# Nanobody design against a fungal cupin domain

The target is a cupin type-1 domain-containing protein from Dikarya, and the sequence used may be a single domain of it.

Target sequence: MVETYNIGSRSECERLVKSWGFKHVFTWADGSNAYYPPHTHGGLTTHLIRRGTMTIAYPDDNAKSTSRDIKETFGVGARVDVPAGKRHEVWIGDEGCEYVIGE

Starting nanobody: AVQLQASGGGFVQPGGSLRLSCAASGFSFYSYAIGWFRQAPGKEREFVSAIIGFLGITYYADSVKGRFTISRDNSKNTVYLQMNSLRAEDTATYYCAALQNNNVYRADKYDYWGQGTQVTVSS

Predicted structure:
């Protein structure tokens, strides 16, 4: 089971993400069904979901695996970490998604 | 205070090139989408191009695809619009603006706007 966090105000969520040790923290809000093709970040990146859902896949893991393509969907309260340099692909749910990004 | 400063406009012949710059102070472009819009006299403001700072993902209006390139330099807190193969219809005041979501095409969703820089393409 993925551990979920209690979600308060935007400011409370940004402070929580800062408390995890991330130096650059901001809130991003995507509209319905936004899509981000495979991309990378230079460092470890976290996403604390405040509203809606996001679905993530890791194309390089799927290409190496003999199992099915794996996509994971995360909702309110989930912390989603992406390691430095890891290619990932993101789909935003029908209701959009608001999340706090930490880097 | 948050400020955006667009620069690099000027007079150029058809087929020529210009590079516009959008520099921010008071906040980091990294956490924003930065959009370029343009407005000719008597016309509505129109979307030109955008880039998401932390992702580097770019967007272009169909009328400029293949001719304009948007880029960023996060260390200088600056976004650039390289405009090649310029045409008379590109004549407009160009504005840069900042937004914290991916509604990049919608001028009414941008929170901060810079002063415009004039681009004139004429023989």
């Amino acid at each position: 089971m993925v551990e979920t966090y209690n979600i308060g105000s935007r400011s409370e969520c940004e402070r929580l993400v800062k408390s995890w040790g991330f130096k650059h923290v901001f809130t991003w809000a995507d509209g319905s069904n936004a899509y981000y093709p495979p991309h990378t970040h230079g460092g470890l990146t976290t996403h604390l979901i405040r509203r809606g859902t996001m679905t993530i896949a890791y194309p390089d893991d799927n290409a190496k695996s003999t199992s099915r393509d794996i996509k994971e969907t995360f909702g309110v309260g989930a912390r989603v970490d992406v390691p430095a340099g890891k290619r990932h692909e993101v789909w935003i749910g029908d209701e959009g998604c608001e999340y706090v990004i930490g880097e | 205070a948050v400020q955006l400063q667009a620069s690099g406009g000027g007079f150029v012949q058809p087929g020529g090139s210009l590079r516009l710059s959008c520099a921010a102070s008071g906040f980091s472009f990294y956490s924003y989408a930065i959009g370029w819009f343009r407005q000719a006299p008597g016309k509505e403001r129109e979307f030109v191009s955008a880039i998401i700072g932390f992702l580097g993902i770019t967007y272009y209006a169909d009328s400029v695809k293949g001719r304009f390139t948007i880029s960023r330099d996060n260390s200088k807190n600056t976004v650039y619009l390289q405009m090649n193969s310029l045409r008379a219809e590109d004549t407009a005041t160009y504005y840069c603006a900042a937004l914290q979501n991916n509604n990049v095409y919608r001028a009414d969703k941008y929170d901060y706007w810079g002063q415009g820089t004039q681009v004139t393409v004429s023989s």

The site lies mostly on the target's β-strands. It offers aromatic and aliphatic surface (F26, W28, A29, A34, Y36, I101) alongside polar and charged groups (H24, T27, D30, E103), with R10 contributed by a helix and G31 and H41 by loops. All structures and binding outcomes here are computed, and none is measured in an experiment. Numbering runs sequentially along each chain and follows no antibody scheme.

In the starting nanobody, CDR1 lies against target F26 and E103, CDR2 covers target F26, W28, Y36, H39 and I101, and CDR3 reaches target R10, A29 and D30. Each trial is made from, and compared with, the best design so far, called the template. Substitutions are always in the binder.

Trial 1. S31D in CDR1 and N103E in CDR3 together raise predicted affinity. Binder D31 keeps the serine's contact with target F26 and adds a hydrogen bond to target H24, whose imidazole is a natural partner for a carboxylate. Binder E103 rests against target G31, where the asparagine has no stable contact. Either gain could contribute, and both substitutions enter the template.

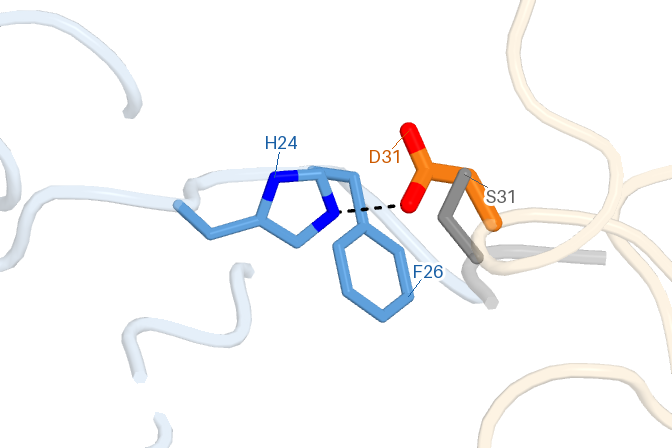
S31D beside target H24 and F26, with the old side chain in gray, the new one in orange and target residues in blue. Only one of the repeated predictions is pictured each time, with dashes for its possible hydrogen bonds; the discussion ignores those that don't recur across predictions.

Trial 2. F54V in CDR2 is predicted to diminish binding sharply. The template's phenylalanine lies against target F26, W28 and I101, a hydrophobic patch well suited to an aromatic ring. With valine, the complex cannot be modelled reliably. The short, branched side chain probably cannot span that patch, and F54 stays.

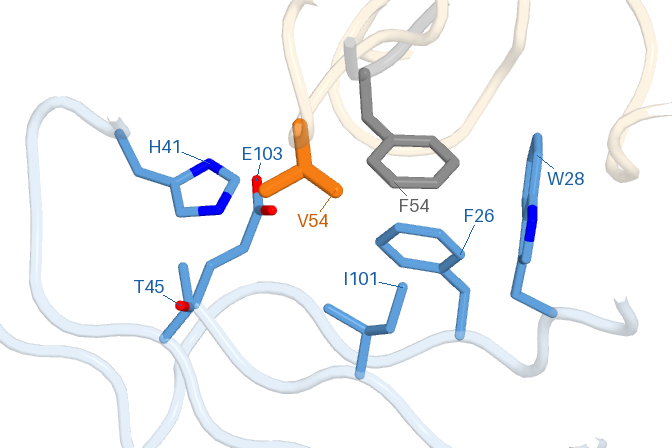
F54V among target F26, W28, I101 and their neighbours.

Trial 3. The CDR3 pair Q100F and N101I underperforms in silico. Binder Q100 hydrogen-bonds to target R10, leans on target W28 and pairs its backbone with that of target A29; phenylalanine only grazes these residues. Binder I101 sits more firmly on target A29 than the asparagine does. Nearby, binder N102 trades its bond to the target G31 backbone for contact with target W28 and hydrogen bonds to target D30 and Y36. The glutamine's lost interactions may outweigh these gains, and neither substitution is kept.

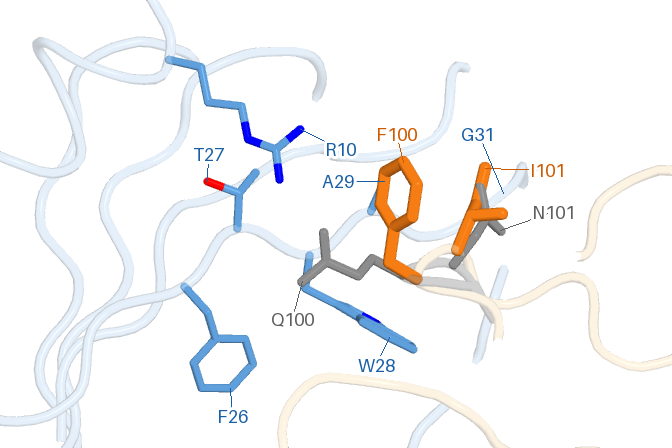
Q100F and N101I with target R10, W28, A29 and nearby residues.

Trial 4. With D31N in CDR1 and N101R in CDR3, predicted affinity is essentially unchanged. Binder N31 preserves both the hydrogen bond to target H24 and the contact with target F26, suggesting that a negative charge is dispensable here. Binder R101 replaces a loosely engaged asparagine and comes close to target R51, a potentially repulsive pairing. Opposing effects could cancel, and the template stays as it is.

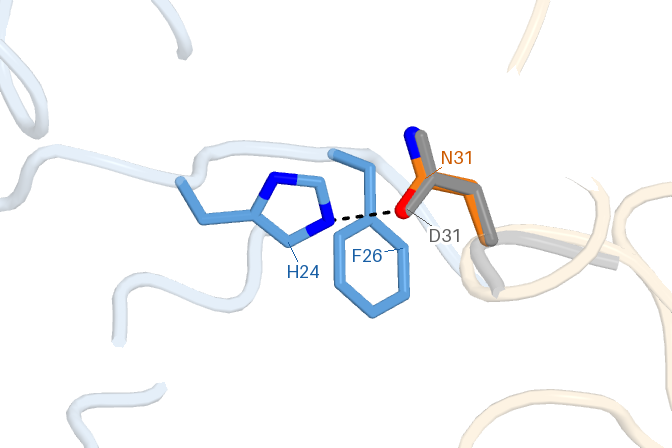
D31N next to target H24 and F26.

Trial 5. D31H alone gives a poorer predicted binder. Histidine still contacts target F26 but makes no hydrogen bond to target H24, and neighbouring binder Y30 also loses its contact with that residue. Since aspartate and asparagine both make the bond, a compact acceptor seems to fit this CDR1 position better than a ring. D31 is retained.

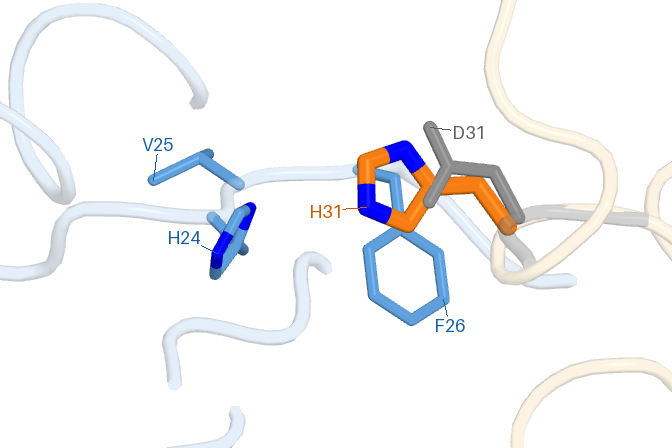
D31H with target H24, V25 and F26.

Trial 6. S28L in CDR1, combined with G56D in CDR2, is predicted to boost binding. Neither original residue has a stable contact with the target. Afterwards, binder L28 only brushes target H24 and binder D56 still has no regular partner, so the contacts do not explain the gain. Both substitutions are carried forward.

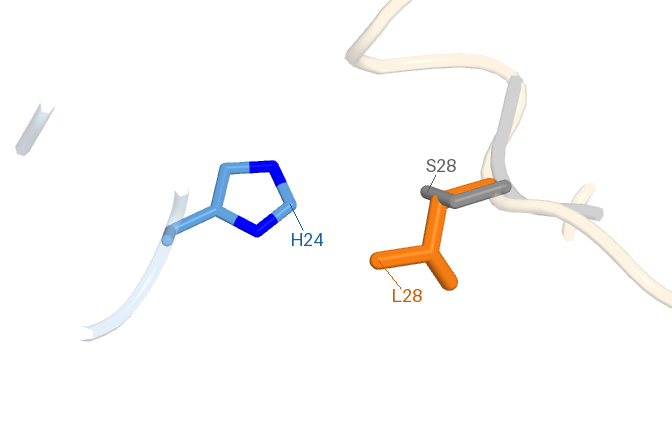
S28L near target H24.

Trial 7. Predicted affinity falls steeply with I57L in CDR2 and N102R in CDR3. Leucine loses the isoleucine's contact with target Y36. Arginine keeps the backbone pairing with target A29, but gives up the asparagine's contact with target D30 and its bond to the target G31 backbone. It instead bonds to the target Y35 backbone and lies against target Y36, while binder E103 loses touch with target G31. The long side chain may suit this turn poorly, though I57L could share the cost. Both are dropped.

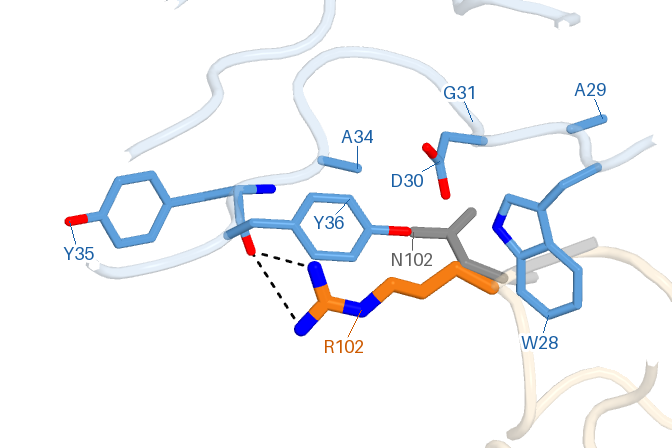
N102R with target A29, D30, G31, Y35, Y36 and their neighbours.

Trial 8. L99T in CDR3 outperforms the template in silico. Leucine and threonine alike make only glancing contact with target W28, but binder N102 now settles against that tryptophan. The benefit may therefore be indirect, with the smaller, β-branched residue adjusting how the loop sits. T99 joins the template.

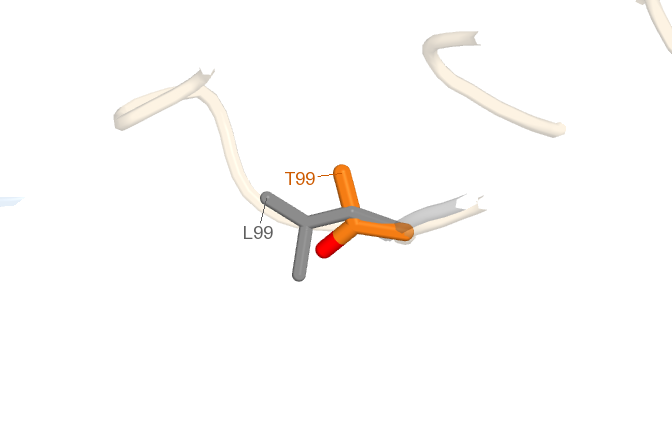
L99T, with no target residue close enough to be drawn.

Trial 9. I57R in CDR2 leaves predicted binding about level. Isoleucine rests on target Y36, whereas arginine only skims target Y35 and Y36. Loosening this contact at little cost suggests that it carries little of the interface, and points toward N102R as the likelier problem in trial 7. The template keeps I57.

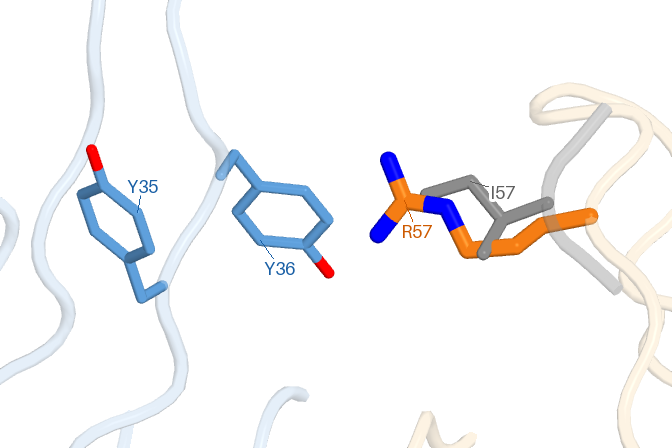
I57R beside target Y35 and Y36.

Trial 10. Q100L and N101R, both in CDR3, are expected to hurt binding badly. Leucine retains the backbone pairing with target A29 but loses the hydrogen bonds to target R10 and the target T27 backbone, along with the contact with target W28. Binder R101 meets target A29 more loosely than the asparagine does, and binder N102 switches its hydrogen bonding from target G31 to target D30 and Y36. Because N101R is tolerated in trial 4, losing the glutamine's amide is the more plausible cause. Neither is adopted.

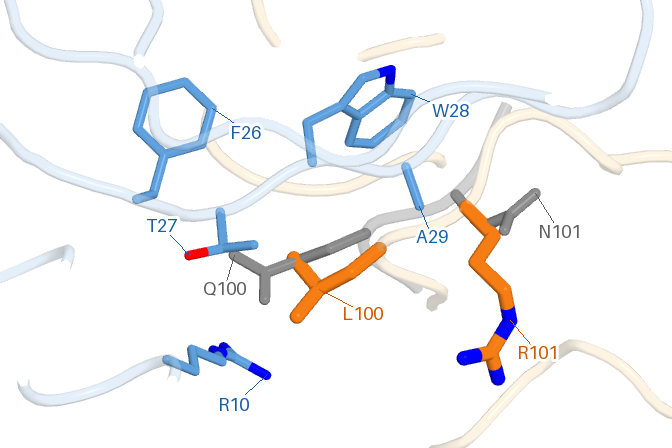
Q100L and N101R with target R10 and the stretch from F26 to A29.

Trial 11. Pairing G53V with I57R in CDR2 makes no appreciable difference to predicted affinity. Binder position 53 has no consistent target contact as glycine or valine. Arginine again exchanges firm contact with target Y36 for a light touch, here on target Y35, Y36 and P37. Binder Q100 loses its bond to the target T27 backbone, so that bond alone may not be crucial. The template is unchanged.

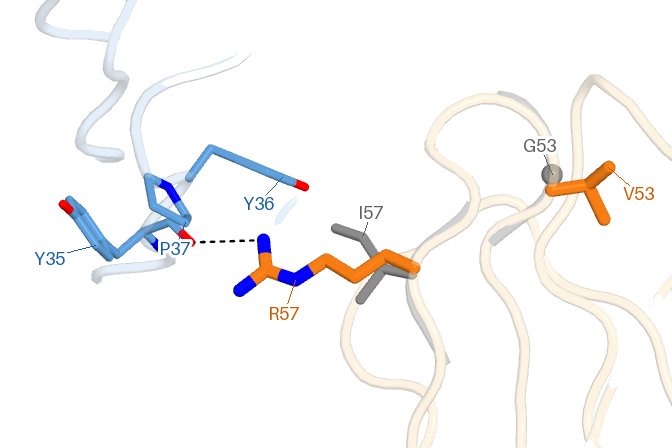
I57R and G53V with target Y35, Y36 and P37.

Trial 12. I57R in CDR2 with N101E in CDR3 yields a much poorer predicted binder. The original residues contact target Y36 and A29 respectively, but the variant has no dependable binding mode from which to read new contacts. As I57R alone is neutral, suspicion falls on the glutamate or the combination. Repulsion from target D30 is one unconfirmed possibility. The pair is discarded.

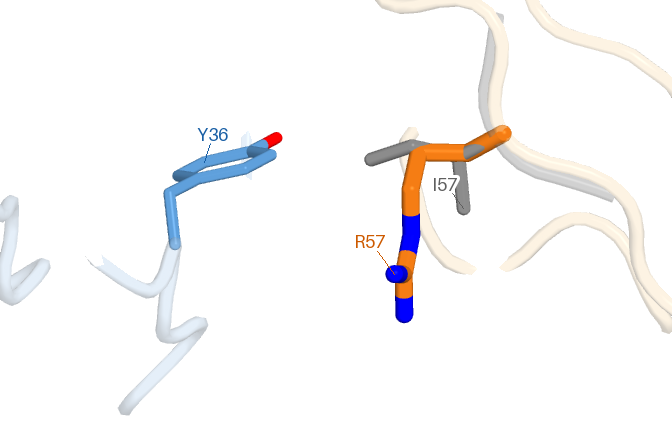
I57R near target Y36, with the variant laid onto the template's pose.

Trial 13. L28I in CDR1 and L55F in CDR2 lower predicted affinity. Isoleucine loses the leucine's faint contact with target H24. Binder F55 keeps the contact with target Y36 and also reaches target W28, yet binder Y30 loses both its hydrogen bond and its packing with target E103. The larger ring may shift the binder at the expense of CDR1, although the two substitutions are not separated. Both leucines stay.

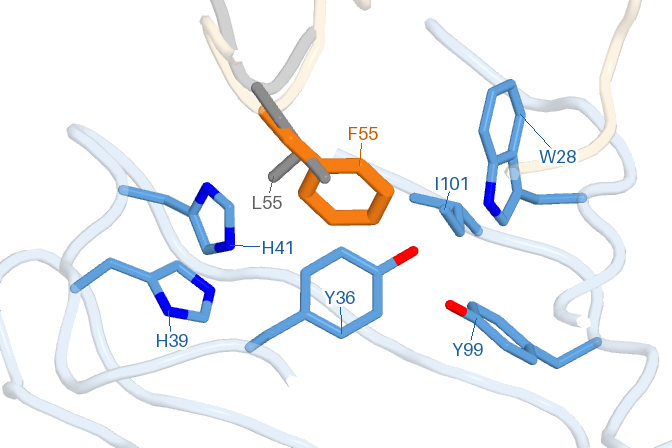
L55F among target W28, Y36, H39, H41 and their neighbours.

Trial 14. A design with A33F in CDR1 and L55Y in CDR2 underperforms by a wide margin in silico. In the template, binder A33 is just within reach of target W28, and binder L55 sits against target Y36. With both enlarged to aromatics, no convincing complex emerges. Crowding is a reasonable inference, and neither substitution is kept.

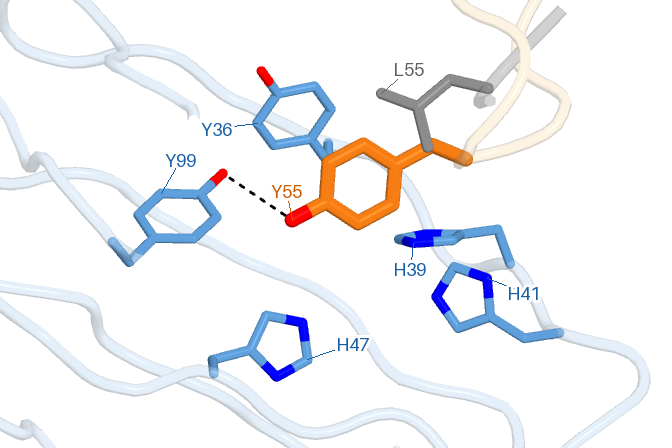
L55Y with target Y36, H39, H41, H47 and Y99.

Trial 15. Y30R in CDR1 plus N101R in CDR3 is predicted to diminish binding greatly. Binder Y30 contacts target H24, F26 and E103 and hydrogen-bonds to that glutamate. Arginine keeps target H24 and forms a salt bridge with target E103, but loses target F26. In CDR3, R101 loosens its hold on target A29, Q100 loses its bond to target T27, and N102 gains one to target D30. Given trial 4, the likelier reading is that a salt bridge cannot replace the tyrosine's aromatic packing. The template stands.

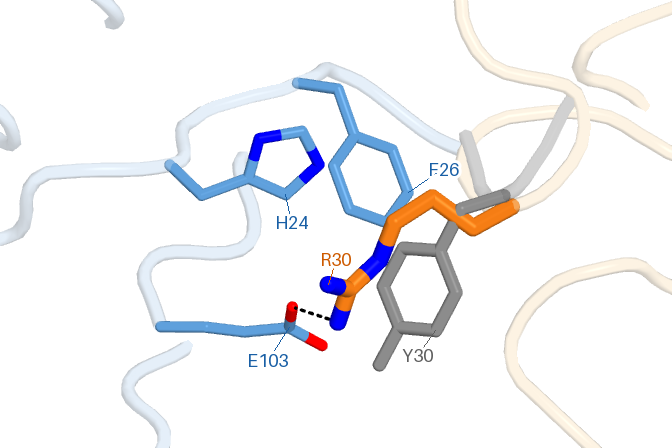
Y30R with target H24, F26 and E103.

Trial 16. With N101M and N102I in CDR3, predicted affinity falls a long way. Binder N101 rests on target A29, while binder N102 contacts target W28 and D30 and hydrogen-bonds to the backbones of target A29 and G31. The variant cannot be placed on the target with any certainty. Hydrophobic side chains may be unable to satisfy this polar stretch, though neither substitution is isolated. Both asparagines stay.

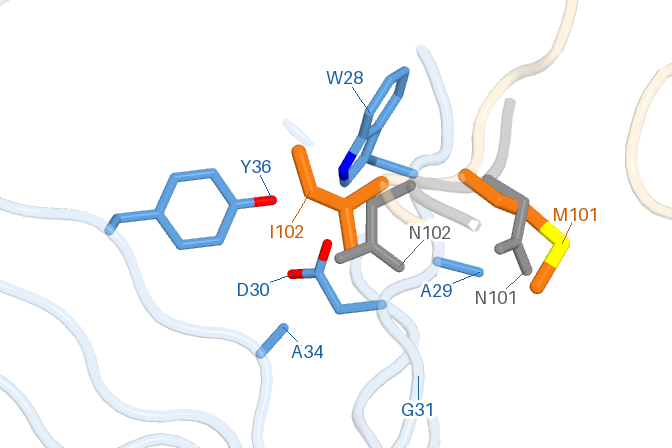
N102I and N101M with target W28, A29, D30, G31, A34 and Y36.

The best design overall comes from trial 8 and carries S28L, S31D, G56D, L99T and N103E. It is a far better predicted binder than the starting nanobody, and its interface is modelled with confidence.

Final nanobody: AVQLQASGGGFVQPGGSLRLSCAASGFLFYDYAIGWFRQAPGKEREFVSAIIGFLDITYYADSVKGRFTISRDNSKNTVYLQMNSLRAEDTATYYCAATQNNEVYRADKYDYWGQGTQVTVSS

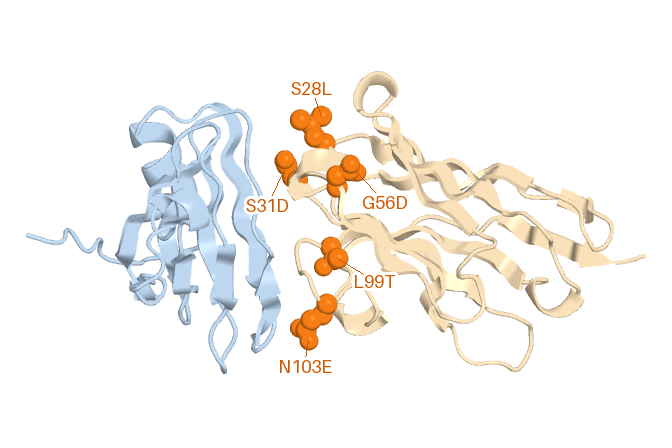
The final complex, with the target in pale blue, the binder in pale orange and side chains that differ from the start as orange spheres.

The predictions favor a binder that covers target F26 and W28 with hydrophobic side chains and places hydrogen bonds around them. Binder F54 has the clearest support, as an aromatic spanning target F26, W28 and I101. Beside it, binder I52 and L55 supply aliphatic contacts with target W28 and Y36 respectively. In CDR1, the models prefer tyrosine at 30 and a compact acceptor at 31, aspartate or probably asparagine, facing target H24.

In CDR3, they favor threonine over leucine at 99 and the amides Q100 and N102, which between them engage target R10, W28 and the backbone from T27 to G31. Binder L28, D56 and E103 belong to favorable pairs, but their individual value is unresolved. Binder position 57 tolerates arginine, and 53 appears to accept valine, without predicted gain.

The predictions argue against valine at binder position 54 and histidine at 31. On the less direct evidence of paired substitutions, they also disfavor hydrophobic residues at 100 or 102, arginine at 30 or 102, glutamate at 101, and aromatic bulk at 33 and 55.